The target was a putative toxin-antitoxin system toxin component of the PIN family, from Thermotogota.

Target sequence (possibly one domain of the protein): MKIVVDTNVIISGLLKPRSHPAKILNSILFGEVRTCADSRIIDEYRNVLLRDKFSFPKEDVDSLISYLESTSILVSPPPVPFKIKDPGDMPFIEVAYYLHVPVVTGNVRHFKGLQEIKIFTPTEFLIFCRGYRENLSKQERKPN

Starting minibinder sequence: MTRKQKEDMLPILYLNAKKMERMLRDGSVSEGEKRKIKREIREMLQPVMPEVMGDPRLVGVLERIG

All structures here were predicted, and each effect came from comparing computed interfaces, with nothing measured.

The first mutant combined L15Y, N16K and E31P. In the starting binder, Leu15 only grazed the target's Asp60, Asn16 donated or accepted a hydrogen bond at the target's Asn26, and Glu31, in the second helix, had no persistent contact. The combination was favored by the calculation and became the reference. Tyr15 lay against the target's Leu14, Phe56 and Pro57, while Lys16 kept a hydrogen bond to Asn26 and added one to the backbone of Ala22. Pro31 stayed clear of the target. An aromatic ring on a nonpolar patch and a longer hydrogen-bond donor were both plausible contributors, but their shares could not be separated.

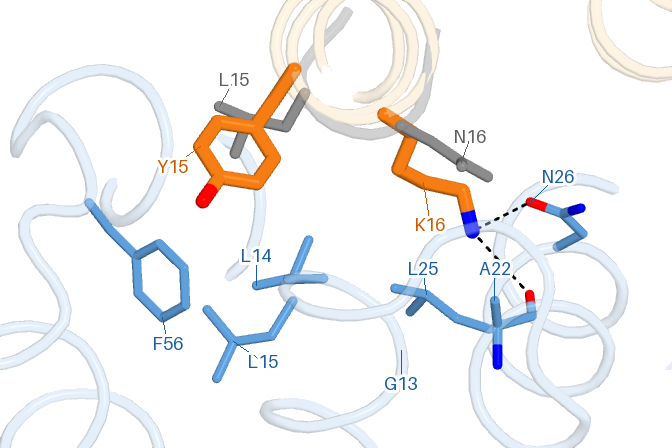
N16K and L15Y near the target's Leu14, Ala22, Asn26 and Phe56, with old side chains in gray, new ones in orange and target residues in blue. In every panel, a dashed line is a polar contact in that particular model; the description keeps to bonds found in a majority of the models.

M23W replaced a methionine in the binder's first helix that rested against the target's Arg18. The result was a large predicted loss. Tryptophan can stack on arginine, but Trp23 made no lasting contact with the target. The rigid indole probably could not fit where the flexible methionine had lain.

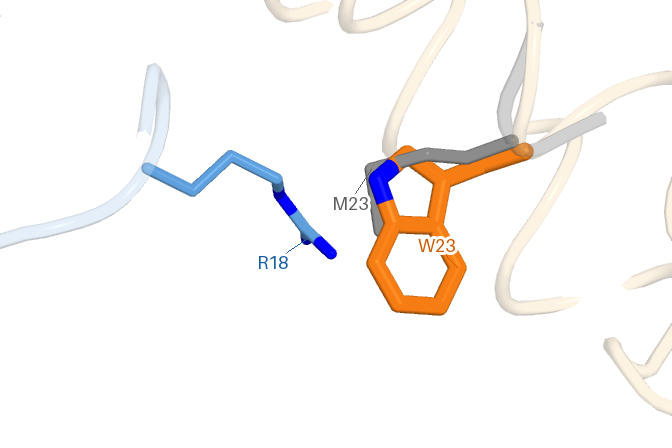
M23W beside the target's Arg18.

The binder's Asp8, which touched the target's Ser63 and Tyr67 and hydrogen-bonded to Ser66, was shortened in D8A. Predicted affinity decreased. Ala8 retained only the contact with Tyr67; nearby, the binder's Gln5 lost a hydrogen bond to Ser70 and its Pro11 drew away from Asp60. The carboxylate, a good partner for serine hydroxyls, apparently helped seat this end of the helix.

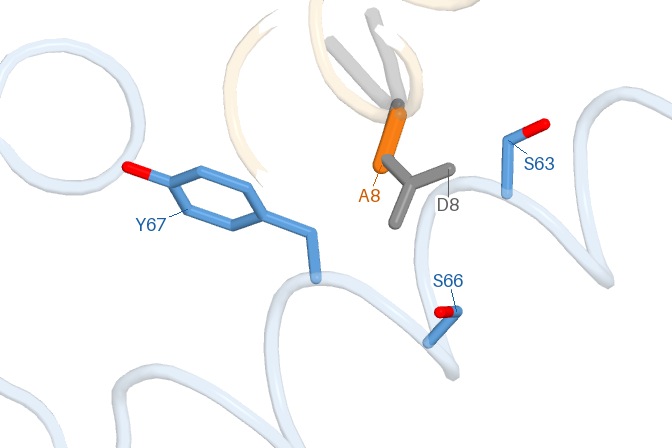
D8A with the target's Ser63, Ser66 and Tyr67.

D8E, L13E and K16M were then made together along the first helix. In the reference, Asp8 engaged the target's Ser63, Ser66 and Tyr67, Leu13 leaned on its Phe30, and Lys16 bonded to its Ala22 and Asn26. This mutant was predicted to bind far worse, and no reliable placement on the target emerged. Lengthening the acid, putting a charge against Phe30 and removing the lysine's amino group could each have been responsible.

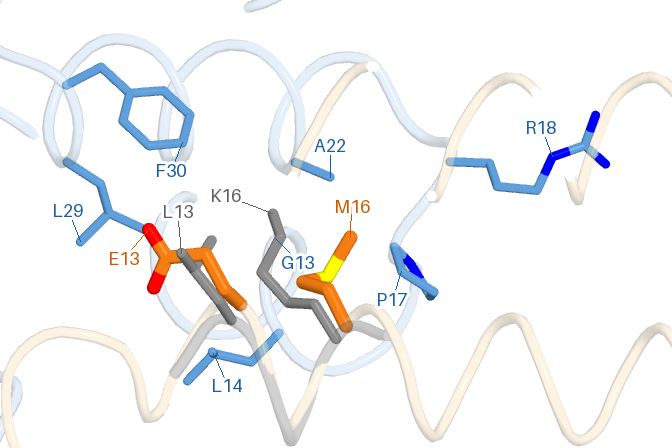
K16M and L13E laid onto the earlier design's pose, near the target's Pro17, Ala22, Leu29 and Phe30.

E40L altered a glutamate in the binder's second helix that formed a salt bridge with the target's Arg18. It was strongly disfavored by the calculation. Leu40 still touched Arg18 but could not pair with its charge. The binder's Met20 also lost contact with that arginine, and its Gln5 lost a hydrogen bond to Ser70. The salt bridge may therefore have held Arg18 in position for other binder residues as well.

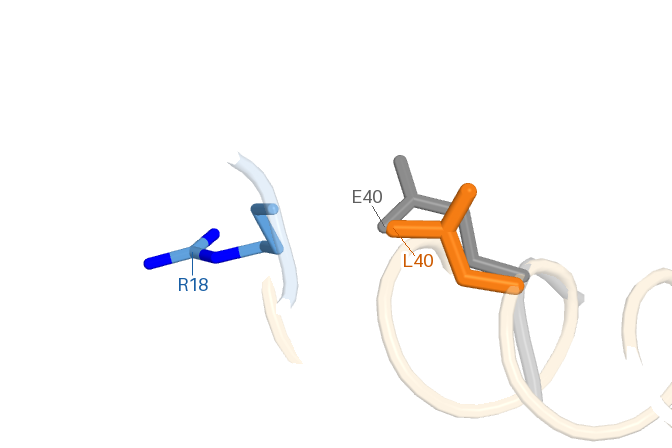
E40L next to the target's Arg18.

K16Y exchanged the binder lysine that hydrogen-bonded to the target's Asn26 and Ala22 backbone for an aromatic residue. The mutation was predicted to be harmful. Tyr16 bonded instead to the backbone of the target's Gly13 and lay against Gly13, Pro17, Ala22 and Asn26. This broader contact evidently did not compensate for the lysine's hydrogen bonds, perhaps because a slender chain with a charged tip better suited the polar groups there.

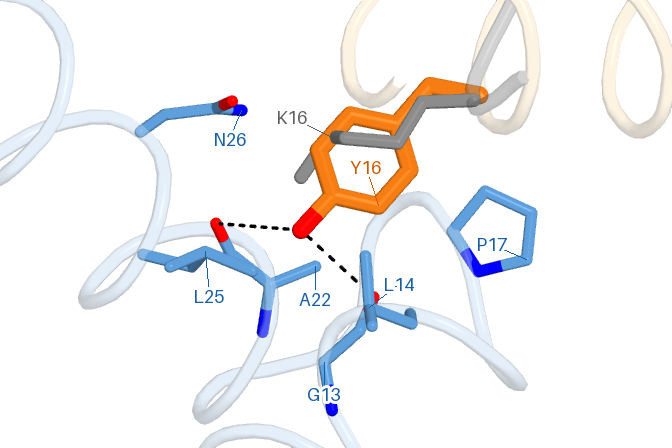
K16Y among the target's Gly13, Pro17, Ala22 and Asn26.

Met44, in the binder's second helix, sat against the target's Asn26. The M44F mutant was predicted to bind worse. Phe44 left Asn26 and only brushed the target's Phe30. Although the binder's Lys16 gained a contact with Pro17 and its Arg57 a salt bridge with Asp60, these were not enough. The ring may have been too bulky or too stiff to settle at this site.

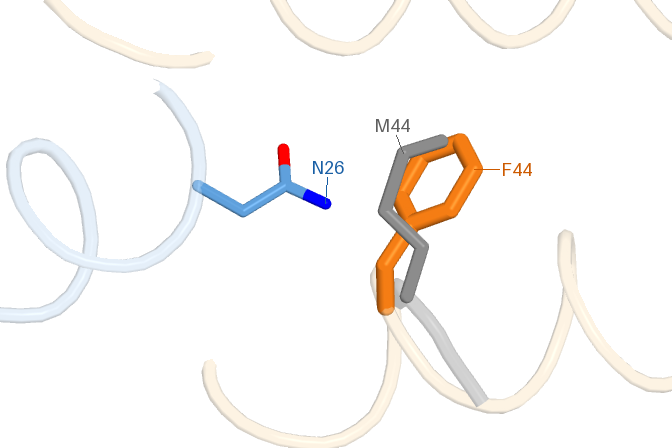
M44F near the target's Asn26.

M9Q placed an amide in the first helix where the binder's methionine had contacted the target's Leu29, Phe30 and Tyr67. A predicted loss followed. Gln9 stayed against Tyr67 and hydrogen-bonded to the backbone of Leu29, but no longer reached Phe30, and the binder's Ile12 and Leu13 picked up additional contacts. A hydrogen bond was probably a poor exchange for nonpolar coverage of this hydrophobic cluster.

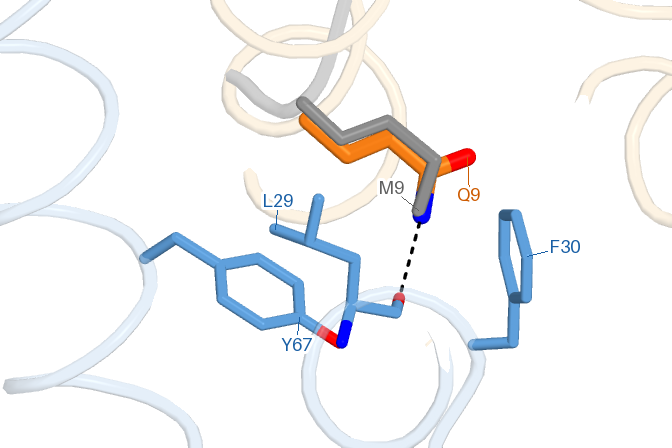
M9Q with the target's Leu29, Phe30 and Tyr67.

M44L returned to the binder methionine that touched the target's Asn26. Predicted affinity increased, and this mutant became the reference. Leu44 packed against the target's Phe30 instead. Leucine may have offered a better size and shape than either methionine or phenylalanine, and its good fit to helical geometry could also have helped.

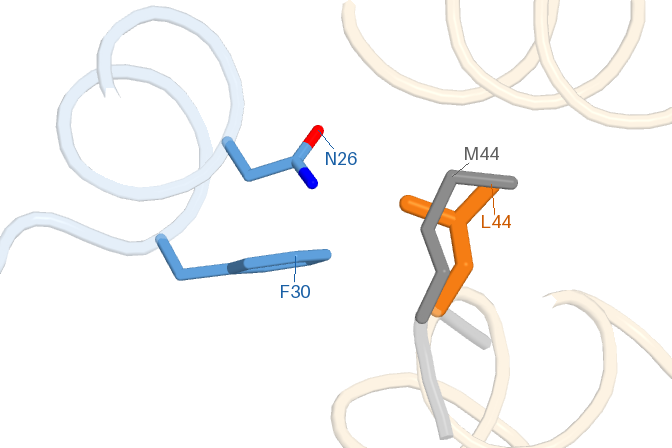
M44L with the target's Asn26 and Phe30.

The next mutant carried M1F, I12M and E33F. The binder's N-terminal Met1 had touched the target's Tyr67, Ile12 had lain against Asp60 and Leu64, and Glu33 had formed a salt bridge with Arg18. Together the mutations were predicted to be very harmful. Phe1 moved to the target's Phe30, Gly31 and Thr71, Met12 contacted Leu14, Leu29 and Leu64, and Phe33 touched Arg18 with no charge to offer it. The binder's Tyr15 shifted from Leu14 toward Asp60, and its Met20 left Arg18. Losing a salt bridge to Arg18 echoed E40L, but no single mutation could be blamed.

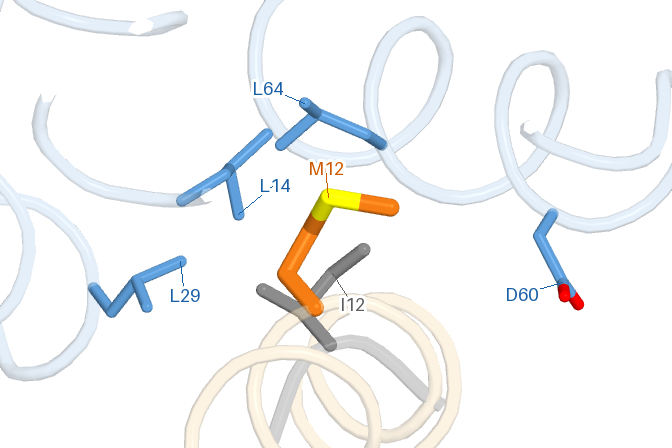
I12M among the target's Leu14, Leu29, Asp60 and Leu64.

Pro47, in a binder loop, rested on the target's Phe30. With P47F, predicted affinity was essentially unchanged, and the reference was retained. Phe47 also contacted Phe30, while the binder's Leu13 lost that residue and its Met20 lost Arg18. Whatever the larger ring contributed may have been canceled by these rearrangements.

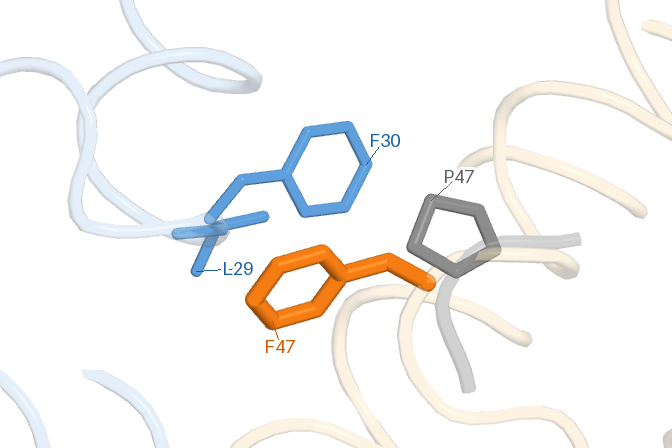
P47F beside the target's Leu29 and Phe30.

M20T shortened a first-helix residue of the binder that lay across the target's Pro17 and Arg18. Predicted affinity decreased sharply. Thr20 held no stable contact with the target, and the binder's Tyr15 lost Pro57, although its Lys16, Met23 and Leu44 found new neighbors. Threonine, which is short, polar and branched close to the backbone, was probably unable to cover this target loop.

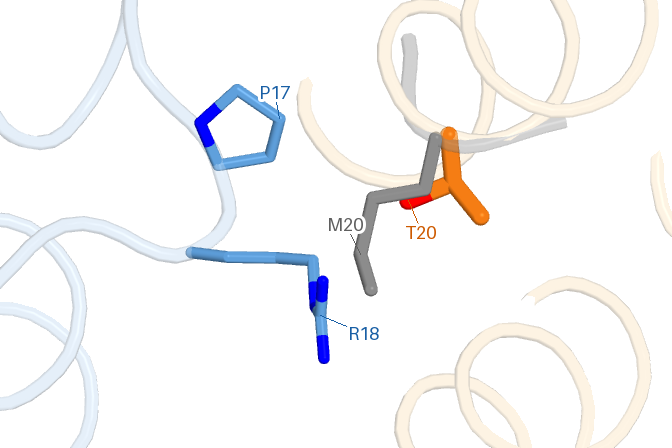
M20T near the target's Pro17 and Arg18.

P47A put a small side chain in place of the binder proline touching the target's Phe30. It was predicted to be harmless but brought no advantage, so it was not kept. Ala47 still contacted Phe30. Since proline, phenylalanine and alanine performed alike, this loop position seemed to place little demand on size.

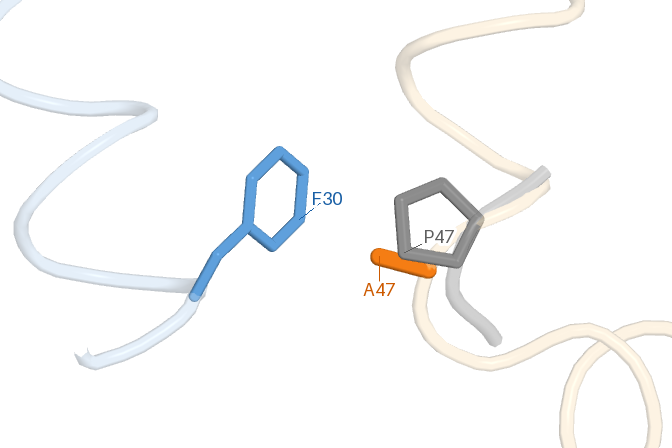
P47A against the target's Phe30.

L44V trimmed the binder leucine that packed against the target's Phe30. The mutant was predicted to bind much worse. Val44 barely reached Asn26 and Phe30, and the binder's Tyr15 lost Pro57, while its Arg57 gained a salt bridge with Asp60. Valine was likely too short, and its β-branching is less comfortable in a helix. Together with M44F, this suggested a narrow preference for a medium-sized aliphatic side chain.

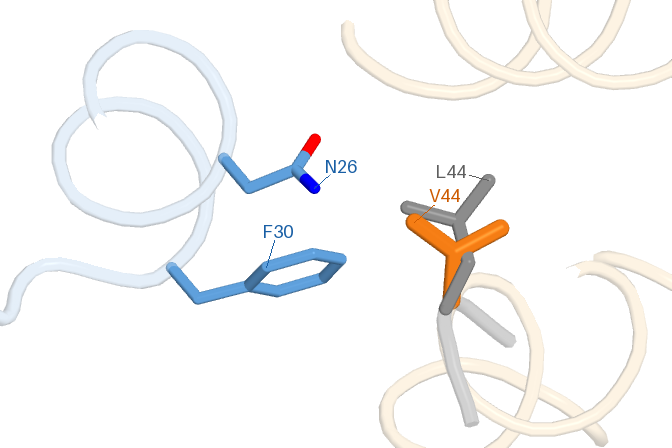
L44V with the target's Asn26 and Phe30.

Y15F removed the hydroxyl from the binder tyrosine lying on the target's Leu14, Phe56 and Pro57. The calculation neither favored nor disfavored it, and tyrosine stayed. Phe15 preserved the same contacts, implying that the ring did the work at this position and the hydroxyl added little.

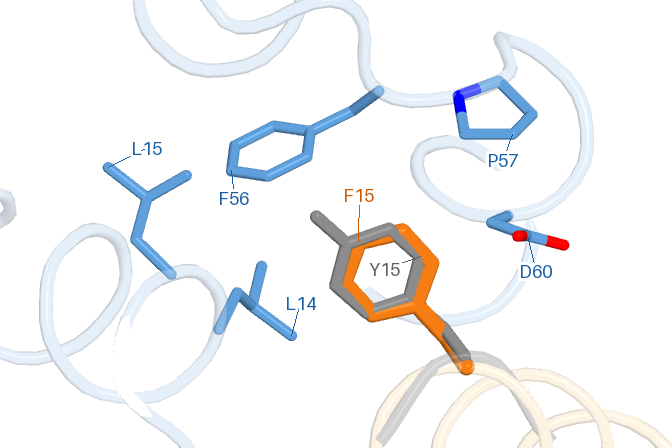
Y15F with the target's Leu14, Phe56, Pro57 and Asp60.

I12H changed a residue in the middle of the binder's first helix that contacted the target's Asp60 and Leu64. A large predicted loss resulted, and the mutant could not be positioned on the target with any confidence. No new contacts could thus be assigned. A flat, polar imidazole was presumably ill suited to a site bordered by the target's Leu14, Leu25, Leu29 and Leu64.

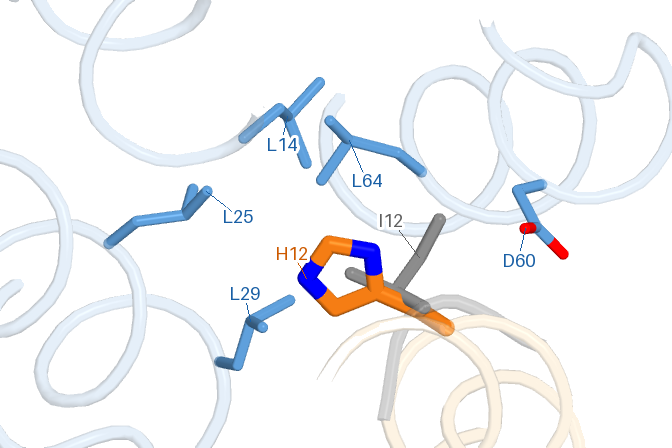
I12H amid the target's Leu14, Leu25, Leu29, Asp60 and Leu64.

M20L substituted leucine for the binder methionine spanning the target's Pro17 and Arg18. It gave a predicted gain and was carried into the reference. Leu20 touched the same target residues, and the binder's Leu44 lost its contact with Phe30, so the contacts alone did not explain the result. Leucine may have supplied the nonpolar reach that threonine lacked, with less flexibility than methionine.

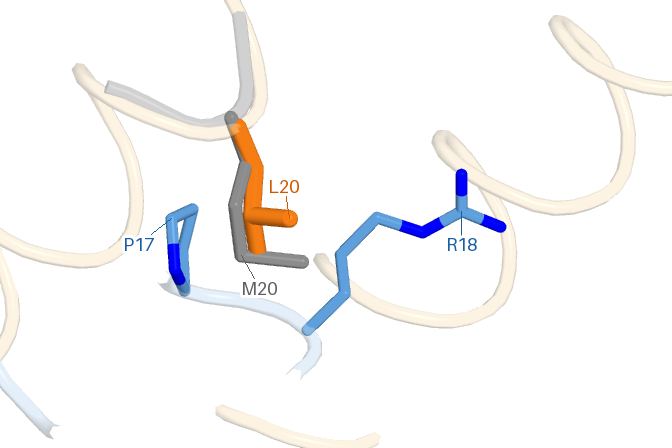
M20L against the target's Pro17 and Arg18.

Pro11, within the binder's first helix, touched the target's Ser63. P11R was predicted to be helpful, and the mutant became the reference. Arg11 extended along the target's Glu59, Asp60 and Ser63, forming a salt bridge with Asp60 and a hydrogen bond to Ser63. The binder's Asp8 also bonded to Ser63, its Leu13 reached Leu29, and its Tyr15 reached Asp60. A positive charge likely complemented this acidic stretch, and removing a proline may have made the helix more regular.

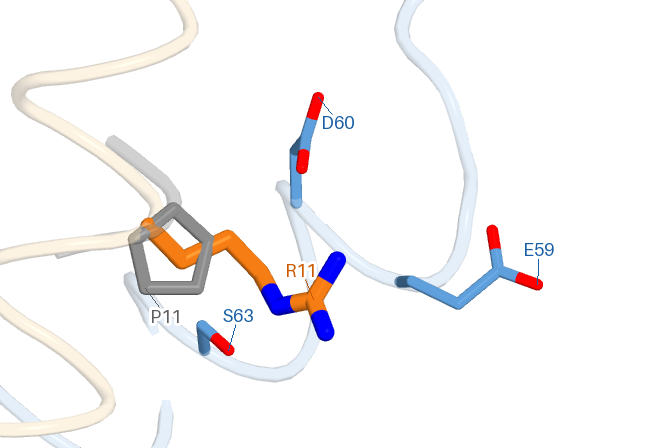
P11R with the target's Glu59, Asp60 and Ser63.

K19A truncated a binder lysine that lay along the target's Leu14, Leu15 and Pro17. There was no appreciable predicted gain or loss, and lysine was retained. Ala19 touched only Pro17, so the lysine's contacts with the leucines apparently contributed little.

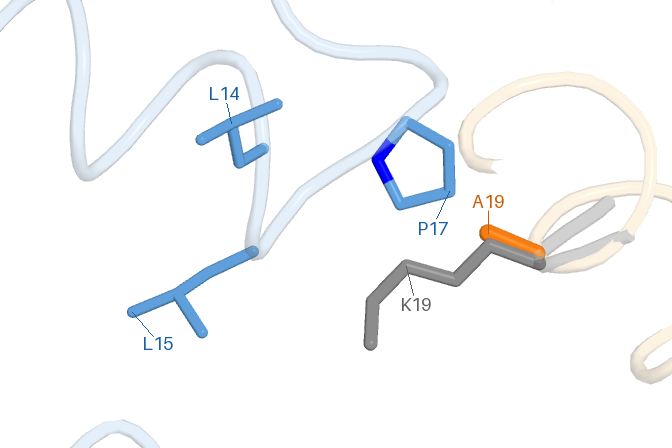
K19A near the target's Leu14, Leu15 and Pro17.

The best design carried P11R, L15Y, N16K, M20L, E31P and M44L. It was predicted to bind far better than the starting binder, with a confidently modelled interface.

Final sequence: MTRKQKEDMLRILYYKAKKLERMLRDGSVSPGEKRKIKREIRELLQPVMPEVMGDPRLVGVLERIG

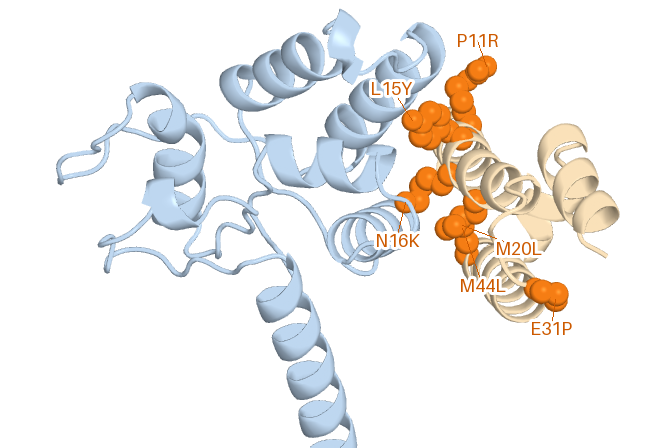
The whole final complex, with the target in pale blue, the binder in pale orange and the side chains that differ from the start as orange spheres.

For this target, the predictions favored a binder whose first helix carried most of the interface, with a nonpolar center. Binder Met9, Ile12 and Leu13 covered the target's Leu29, Phe30, Leu64 and Tyr67. An aromatic ring at binder position 15, either tyrosine or phenylalanine, suited the target's Leu14, Phe56 and Pro57. Leucine was preferred at position 20, against the target's Pro17 and Arg18, and at position 44, although its contact with the target's Phe30 did not persist.

Around this center, the calculation favored matched polar groups: binder Asp8 for the target's Ser63 and Ser66, Arg11 for its Asp60 and Ser63, and Lys16 for its Asn26 and Ala22 backbone. The target's Arg18 paired with the binder's Glu40 and Glu33, of which only Glu40 was tested alone. Binder positions 19 and 47 tolerated the substitutions tried.

The predictions argued against polar residues at binder positions 9 and 12, short β-branched residues at 20 and 44, bulky rings at 16, 23 and 44, and removal of the carboxylates at 8 and 40. New contacts alone were a poor guide, and side chains generally fared best when their size and polarity matched the target surface opposite them.